# Tuning an antibody Fv against a Bacillota HPr domain-containing protein

The target, an HPr domain-containing protein from Bacillota: MRERKIKMTPAEVQNFVNEASKCDFDIDISYNHYIVDAKSILGVMGLDFRSILTLQYAGHNDEFERYVSRLAIA

The starting Fv: VH: QVQLQESGAGLVKPSETLSLTCGVAGGSISGYFWSWIRQPPGKGLEWIGEIDDDGIKYYNPSLKSRVTISVDTSKSQFSLKLSSVTAADTAVYYCARAPYGRDSGEKMDYWGQGTLVTVSS VL: DIQMTQSPSILSASVGDRVTITCRASQSILNKLAWYQQKPGKAPTLVIYDASKLASGVPSRFSGTESGTEFTLTISSLQPDDFATYYCQQTYGIPVTFGQGTKLEIK

The site is mostly helical. One stretch of the target presents Glu12, Asn15 and Glu19, with Lys7 in a nearby loop. Another runs from Asp62 to Leu71, placing acidic residues beside Arg66, Tyr67 and Arg70.

Binder residues are labelled heavy or light and numbered sequentially along each chain, not by an antibody scheme; unlabelled residues belong to the target. Each design is made from, and compared with, the best one so far, called the parent. All structures and binding effects here are computed, not measured in a laboratory.

## The heavy chain opposite Arg66 and Arg70

If the binder acquires heavy F33D + heavy Y58D + light V96E, the complex is predicted to be far less stable. In the parent, heavy Phe33 rests against Arg70, heavy Tyr58 lies on Glu65 and Arg66, and light Val96 grazes Arg66. The variant has no reliable pose. Carboxylates might seem to suit arginines, but they probably cannot replace the rings' packing, and the target's own acids are close by.

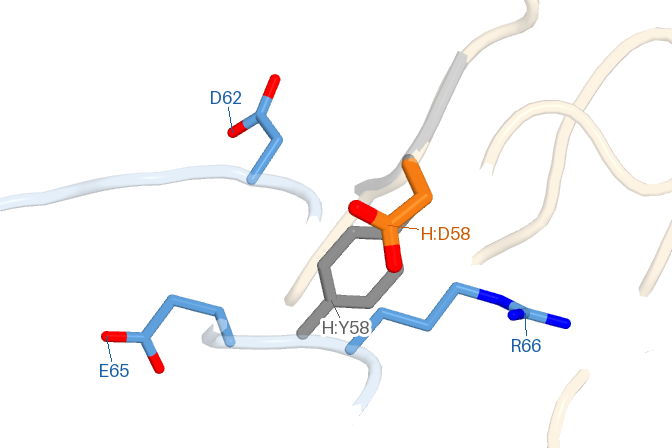
Heavy Y58D overlaid on the parent's pose near Asp62, Glu65 and Arg66, with the old side chain gray, the new one orange and target residues blue. These views use one predicted model apiece and draw its polar contacts as dashes; the discussion ignores those that don't recur across predictions.

Introducing heavy F33N + heavy E50D + heavy Y100T improves predicted affinity, and this design becomes the parent. Heavy Asn33 gives up the packing on Arg70 and only brushes Arg66. Heavy Asp50 keeps the salt bridge to Arg66 but not to Arg70, and heavy Thr100 drops the tyrosine's marginal contacts. Heavy Ile56 gains packing on Glu65, but the changes are mostly losses and do not explain the improvement.

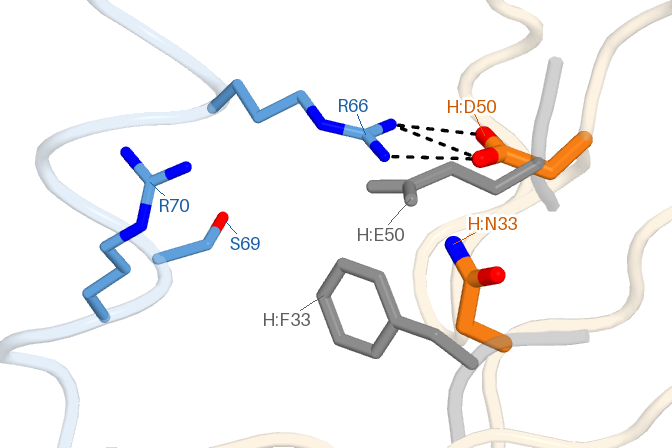
Heavy E50D + heavy F33N, with Arg66, Ser69 and Arg70.

## Light CDR3 and the surroundings of Arg66

For light Y92Q + light G93N + light I94W, the prediction is a large loss of affinity. The parent's light Tyr92 hydrogen-bonds to Asn15 and Glu19 while leaning on Tyr67, linking both helical stretches, and light Ile94 sits against Asp62 and Arg66. No dependable pose emerges, so lost packing, crowding and reduced loop flexibility all remain possible causes.

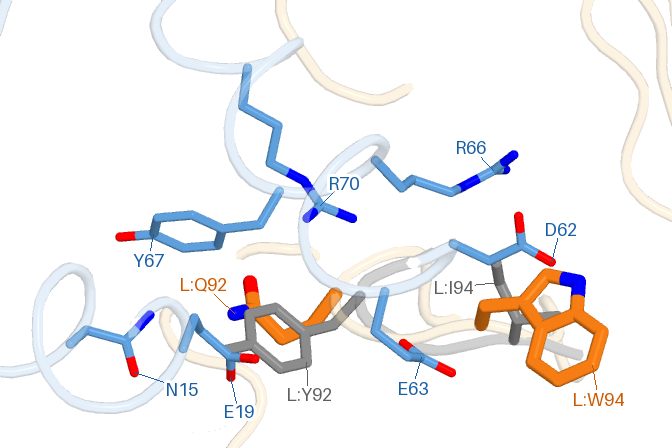
Light Y92Q + light I94W overlaid on the parent's pose, with Asn15, Glu19, Asp62, Arg66 and Tyr67.

Light I94T is expected to make the binder far less potent at binding the target. Threonine keeps isoleucine's branching but is shorter and polar, and the variant cannot be placed with confidence. This suggests that the contact with Asp62 and Arg66 relies on nonpolar surface, even though both are charged.

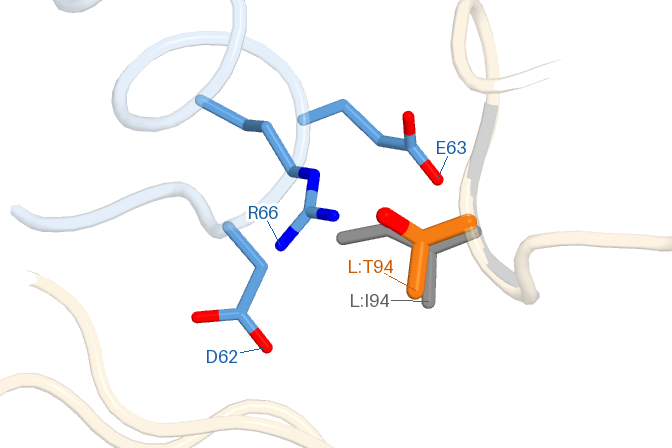
Light I94T overlaid on the parent's pose, with Asp62, Glu63 and Arg66.

Relative to the parent, heavy N33F + heavy D50E + light V96F is likely to be highly beneficial for binding, and it is carried forward. Both heavy positions regain their starting residues, while heavy Thr100 stays. Heavy Phe33, heavy Glu50 and light Phe96 all press against Arg66, which keeps its salt bridge to heavy position 50 and gains one from heavy Glu106. Enclosing an arginine with rings and carboxylates plausibly satisfies both its flat surface and its charge, though no single mutation can take the credit.

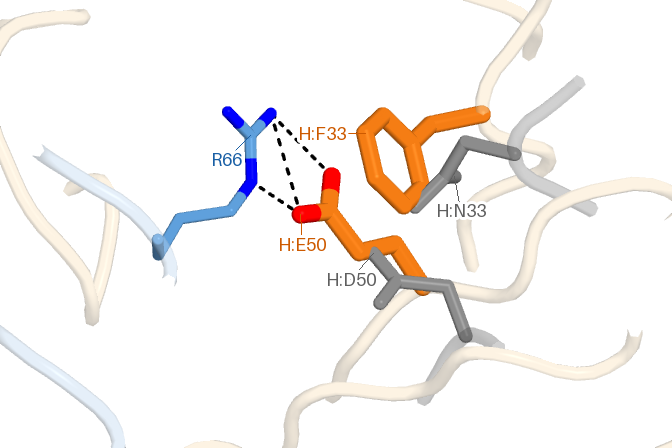
Heavy D50E + heavy N33F, with Arg66.

## Heavy CDR3 and the light-chain loops

Assuming the binder takes on heavy E106L, the modelled complex is much less stable. Heavy Glu106 forms salt bridges with Arg66 and Arg70 and also lies against the latter. Leucine yields no trustworthy pose, presumably because it offers packing without balancing either charge.

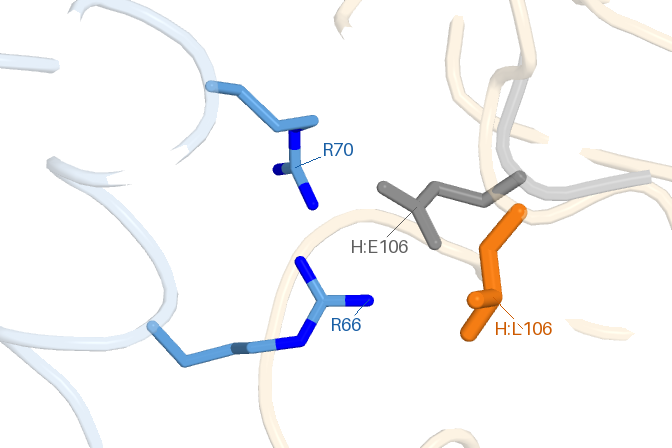
Heavy E106L overlaid on the parent's pose, with Arg66 and Arg70.

Put into the parent, heavy F33E + heavy R102Q + light I94N severely compromises computed affinity. Heavy Arg102 normally pairs with Glu12 and hydrogen-bonds to the Lys7 backbone, and glutamine lacks the charge for that pairing. The other mutations remove nonpolar surface beside Arg66. The pose is unresolved, and the effects cannot be separated.

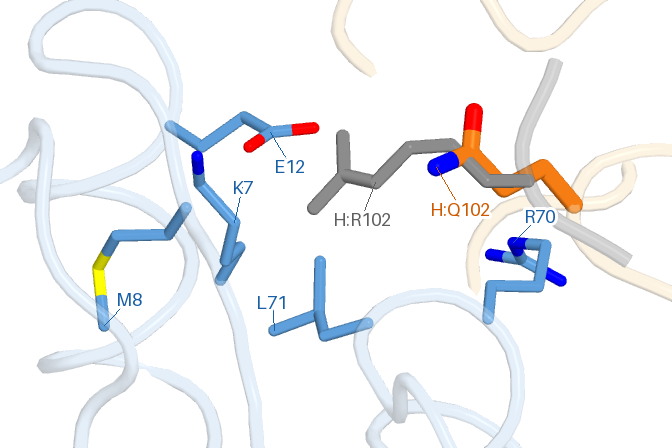
Heavy R102Q overlaid on the parent's pose, with Lys7, Glu12, Arg70 and Leu71.

With light L30F + light Y92F + light F96V, the predicted outcome is a steep loss of affinity. Light Phe92 lacks the hydroxyl for hydrogen bonding to Asn15 and Glu19, light Phe30 adds bulk where leucine meets Asn15, and light Val96 takes a ring away from Arg66. Any of these could matter, and there is no convincing pose to inspect.

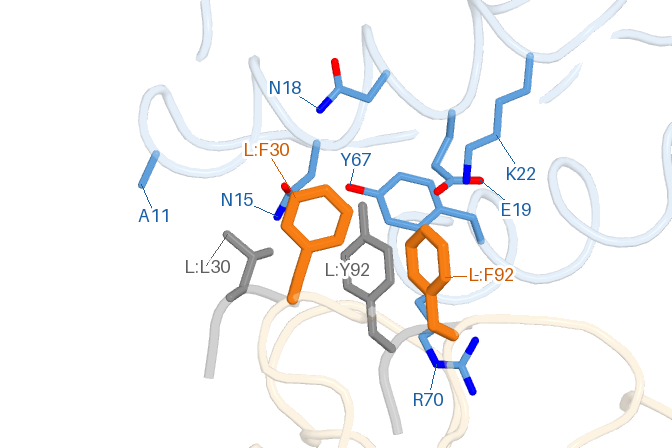
Light Y92F + light L30F, with Ala11, Asn15, Glu19 and Tyr67.

Heavy F33H + light I94S + light F96L renders the Fv a much weaker binder in the prediction. Light Leu96 still rests on Arg66, but heavy His33 and light Ser94 make only glancing contacts where their predecessors pack against it. Heavy Glu106 also loses its bridge to Arg66, consistent with a loosened enclosure.

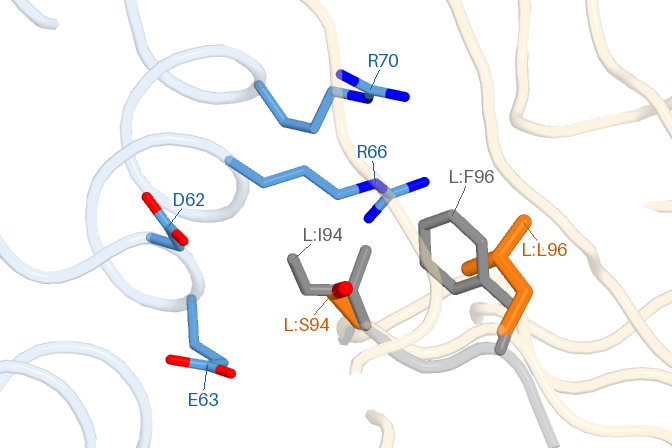
Light I94S + light F96L, with Asp62, Glu63, Arg66 and Arg70.

Compared with the parent, heavy R102E + light G93N + light I94P is likely very detrimental to binding. The charge reversal puts an acid where heavy Arg102 pairs with Glu12, while losing a glycine and adding a proline may reshape light CDR3. Without a settled pose, both explanations are tentative.

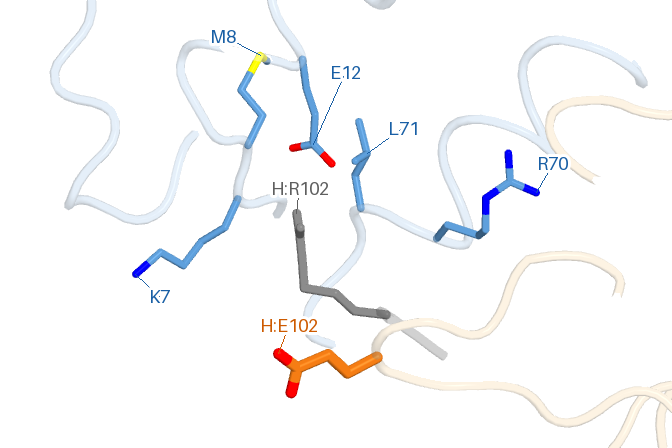
Heavy R102E overlaid on the parent's pose, with Lys7, Met8 and Glu12.

## The patch around Asp62, Glu63 and Arg66

If the binder acquires light I94D, the complex is expected to be far less stable. The aspartate does form a salt bridge with Arg66, but isoleucine's packing on Asp62, Glu63 and Arg66 disappears. The pose shifts, breaking the bridges from heavy Lys64 to Asp62 and from heavy Glu106 to Arg66. The new ion pair and the contacts gained elsewhere apparently cannot repay those losses.

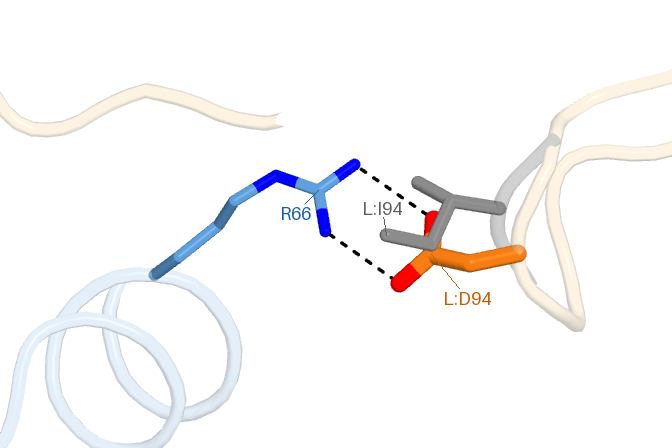
Light I94D beside Arg66, with the parent overlaid on the variant's pose.

Introducing heavy R102D + light I94Y + light F96E gives a sharply reduced predicted affinity. The binding geometry is uncertain, but heavy Asp102 could repel Glu12, light Tyr94 may be too large for isoleucine's place, and light Glu96 removes a ring from beside Arg66.

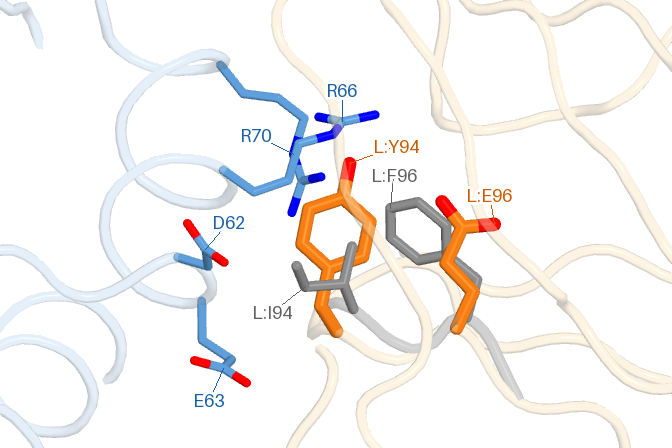
Light I94Y + light F96E overlaid on the parent's pose, with Asp62, Glu63, Arg66 and Arg70.

For light I94R, the computed outcome is a large loss of affinity. Arginine could in principle pair with Asp62 or Glu63, but it would also sit beside Arg66, and no credible pose results. With polar, acidic and basic replacements each faring badly alone, isoleucine's nonpolar fit looks like the important property.

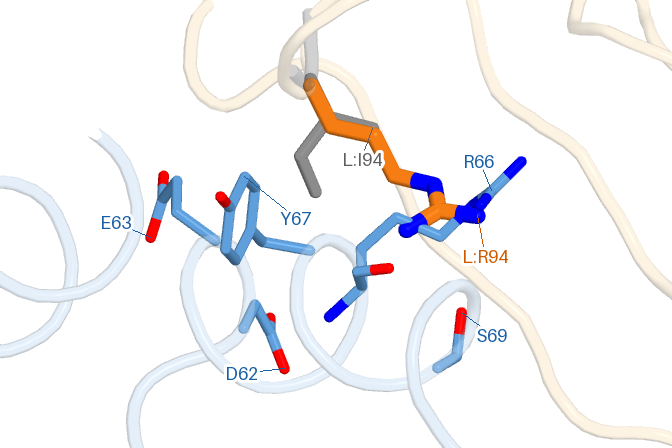
Light I94R overlaid on the parent's pose, with Asp62, Glu63 and Arg66.

Heavy G105A + light I29V + light F96L is predicted to leave the binder far less potent. Neither heavy position 105 nor light position 29 steadily contacts the target, before or after. Light Leu96 still meets Arg66, but heavy Phe33 no longer does. The light-chain ring may help organize this pocket, although indirect effects of the other mutations remain possible.

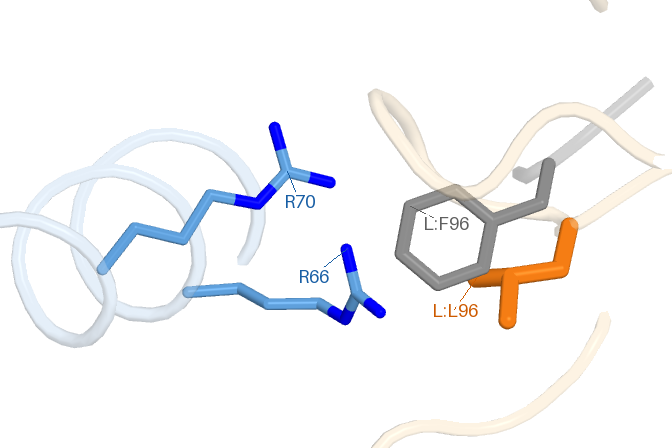
Light F96L, with Arg66 and Arg70.

Against the parent, heavy F33N + light S28L + light F96L is expected to be strongly detrimental to binding. Heavy Asn33 loses the packing on Arg66, and light Leu28 loses serine's hydrogen bond to Asn15. Light Leu96 again keeps contact with Arg66; it recurs in poorly ranked designs, but never by itself.

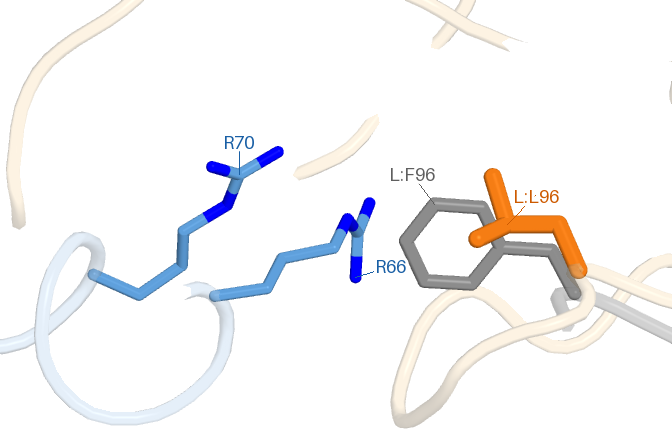
Light F96L, shown beside Arg66 and Arg70.

## The loops flanking Arg66 and Arg70

Assuming the binder gains heavy E50Y + heavy E106D + light G93Q, the modelled complex is about as stable as before, and the parent stays. The pose, however, is different. In place of the bridges to the arginines, heavy Tyr50 lies on Leu42, and heavy Asp106 hydrogen-bonds to Ser40 and the backbone of Ile41 and Leu42. Light Gln93 skims Gln14. The tie therefore does not show that the original site tolerates these mutations.

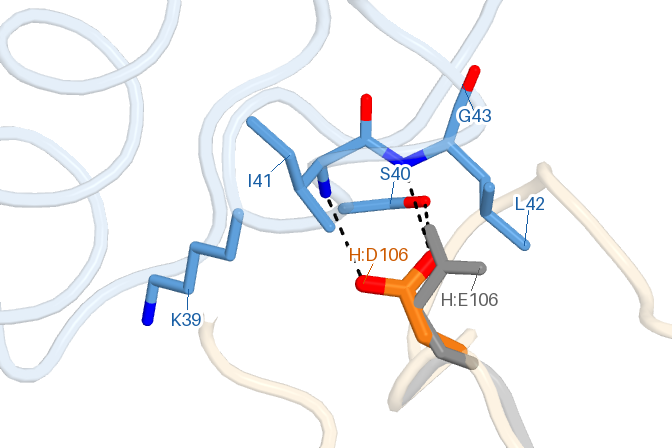
Heavy E106D near Ser40, Ile41 and Leu42, with the parent overlaid on the variant's pose.

Introduced into the binder, light K32W improves predicted affinity and is kept. Light Lys32, in CDR1, has no steady target contact, whereas tryptophan lies against Tyr67, Arg70 and Leu71. Backbone hydrogen bonds also appear from heavy Gly101 to Ser69 and from heavy Arg102 to Arg70. The broad indole probably fills unused space, and removing a positive charge near Arg70 may help too.

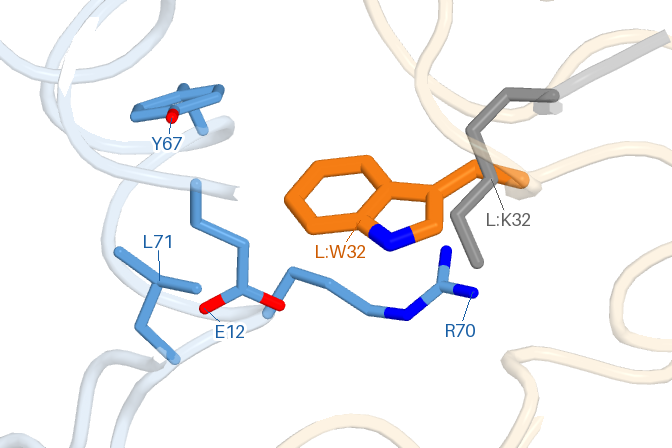
Light K32W, with Glu12, Tyr67, Arg70 and Leu71.

## The whole interface

The best design carries heavy Y100T + light K32W + light V96F relative to the start. It is predicted to bind far better, with a confidently modelled interface.

Its sequence: VH: QVQLQESGAGLVKPSETLSLTCGVAGGSISGYFWSWIRQPPGKGLEWIGEIDDDGIKYYNPSLKSRVTISVDTSKSQFSLKLSSVTAADTAVYYCARAPTGRDSGEKMDYWGQGTLVTVSS VL: DIQMTQSPSILSASVGDRVTITCRASQSILNWLAWYQQKPGKAPTLVIYDASKLASGVPSRFSGTESGTEFTLTISSLQPDDFATYYCQQTYGIPFTFGQGTKLEIK

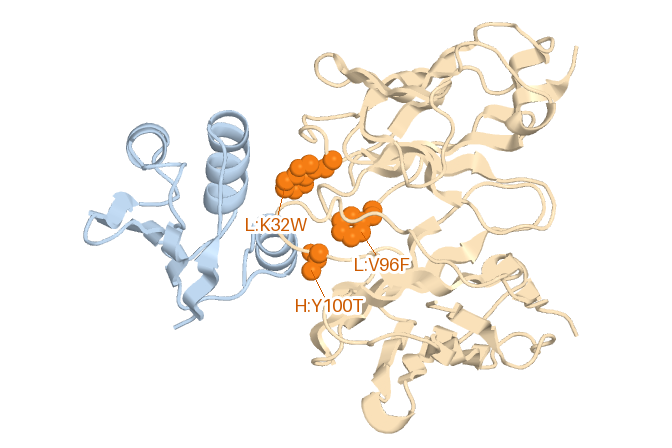
The whole final complex, with the target pale blue, the binder pale orange and side chains that differ from the start as orange spheres.

The predictions favor surrounding the target's arginines with both packing and complementary charge. For Arg66, that means aromatic rings at heavy 33, heavy 58 and light 96, isoleucine at light 94, and glutamates at heavy 50 and heavy 106. Arg70 shares heavy Glu106, pairs with light Asp50 and is covered by light Trp32.

Across the site, they favor light Tyr92 hydrogen-bonding to Asn15 and Glu19, and positively charged heavy Arg102 facing Glu12. The evidence is cleanest for light Ile94, heavy Glu106 and light Trp32, where single mutations isolate the effect; the rest comes from combined mutations and modelled contacts.

The changes to avoid, by these predictions, are polar or charged residues at light 94, loss of the acid at heavy 106, charge reversal at heavy 102, and swapping the rings around Arg66 for acids simply because arginine is positive.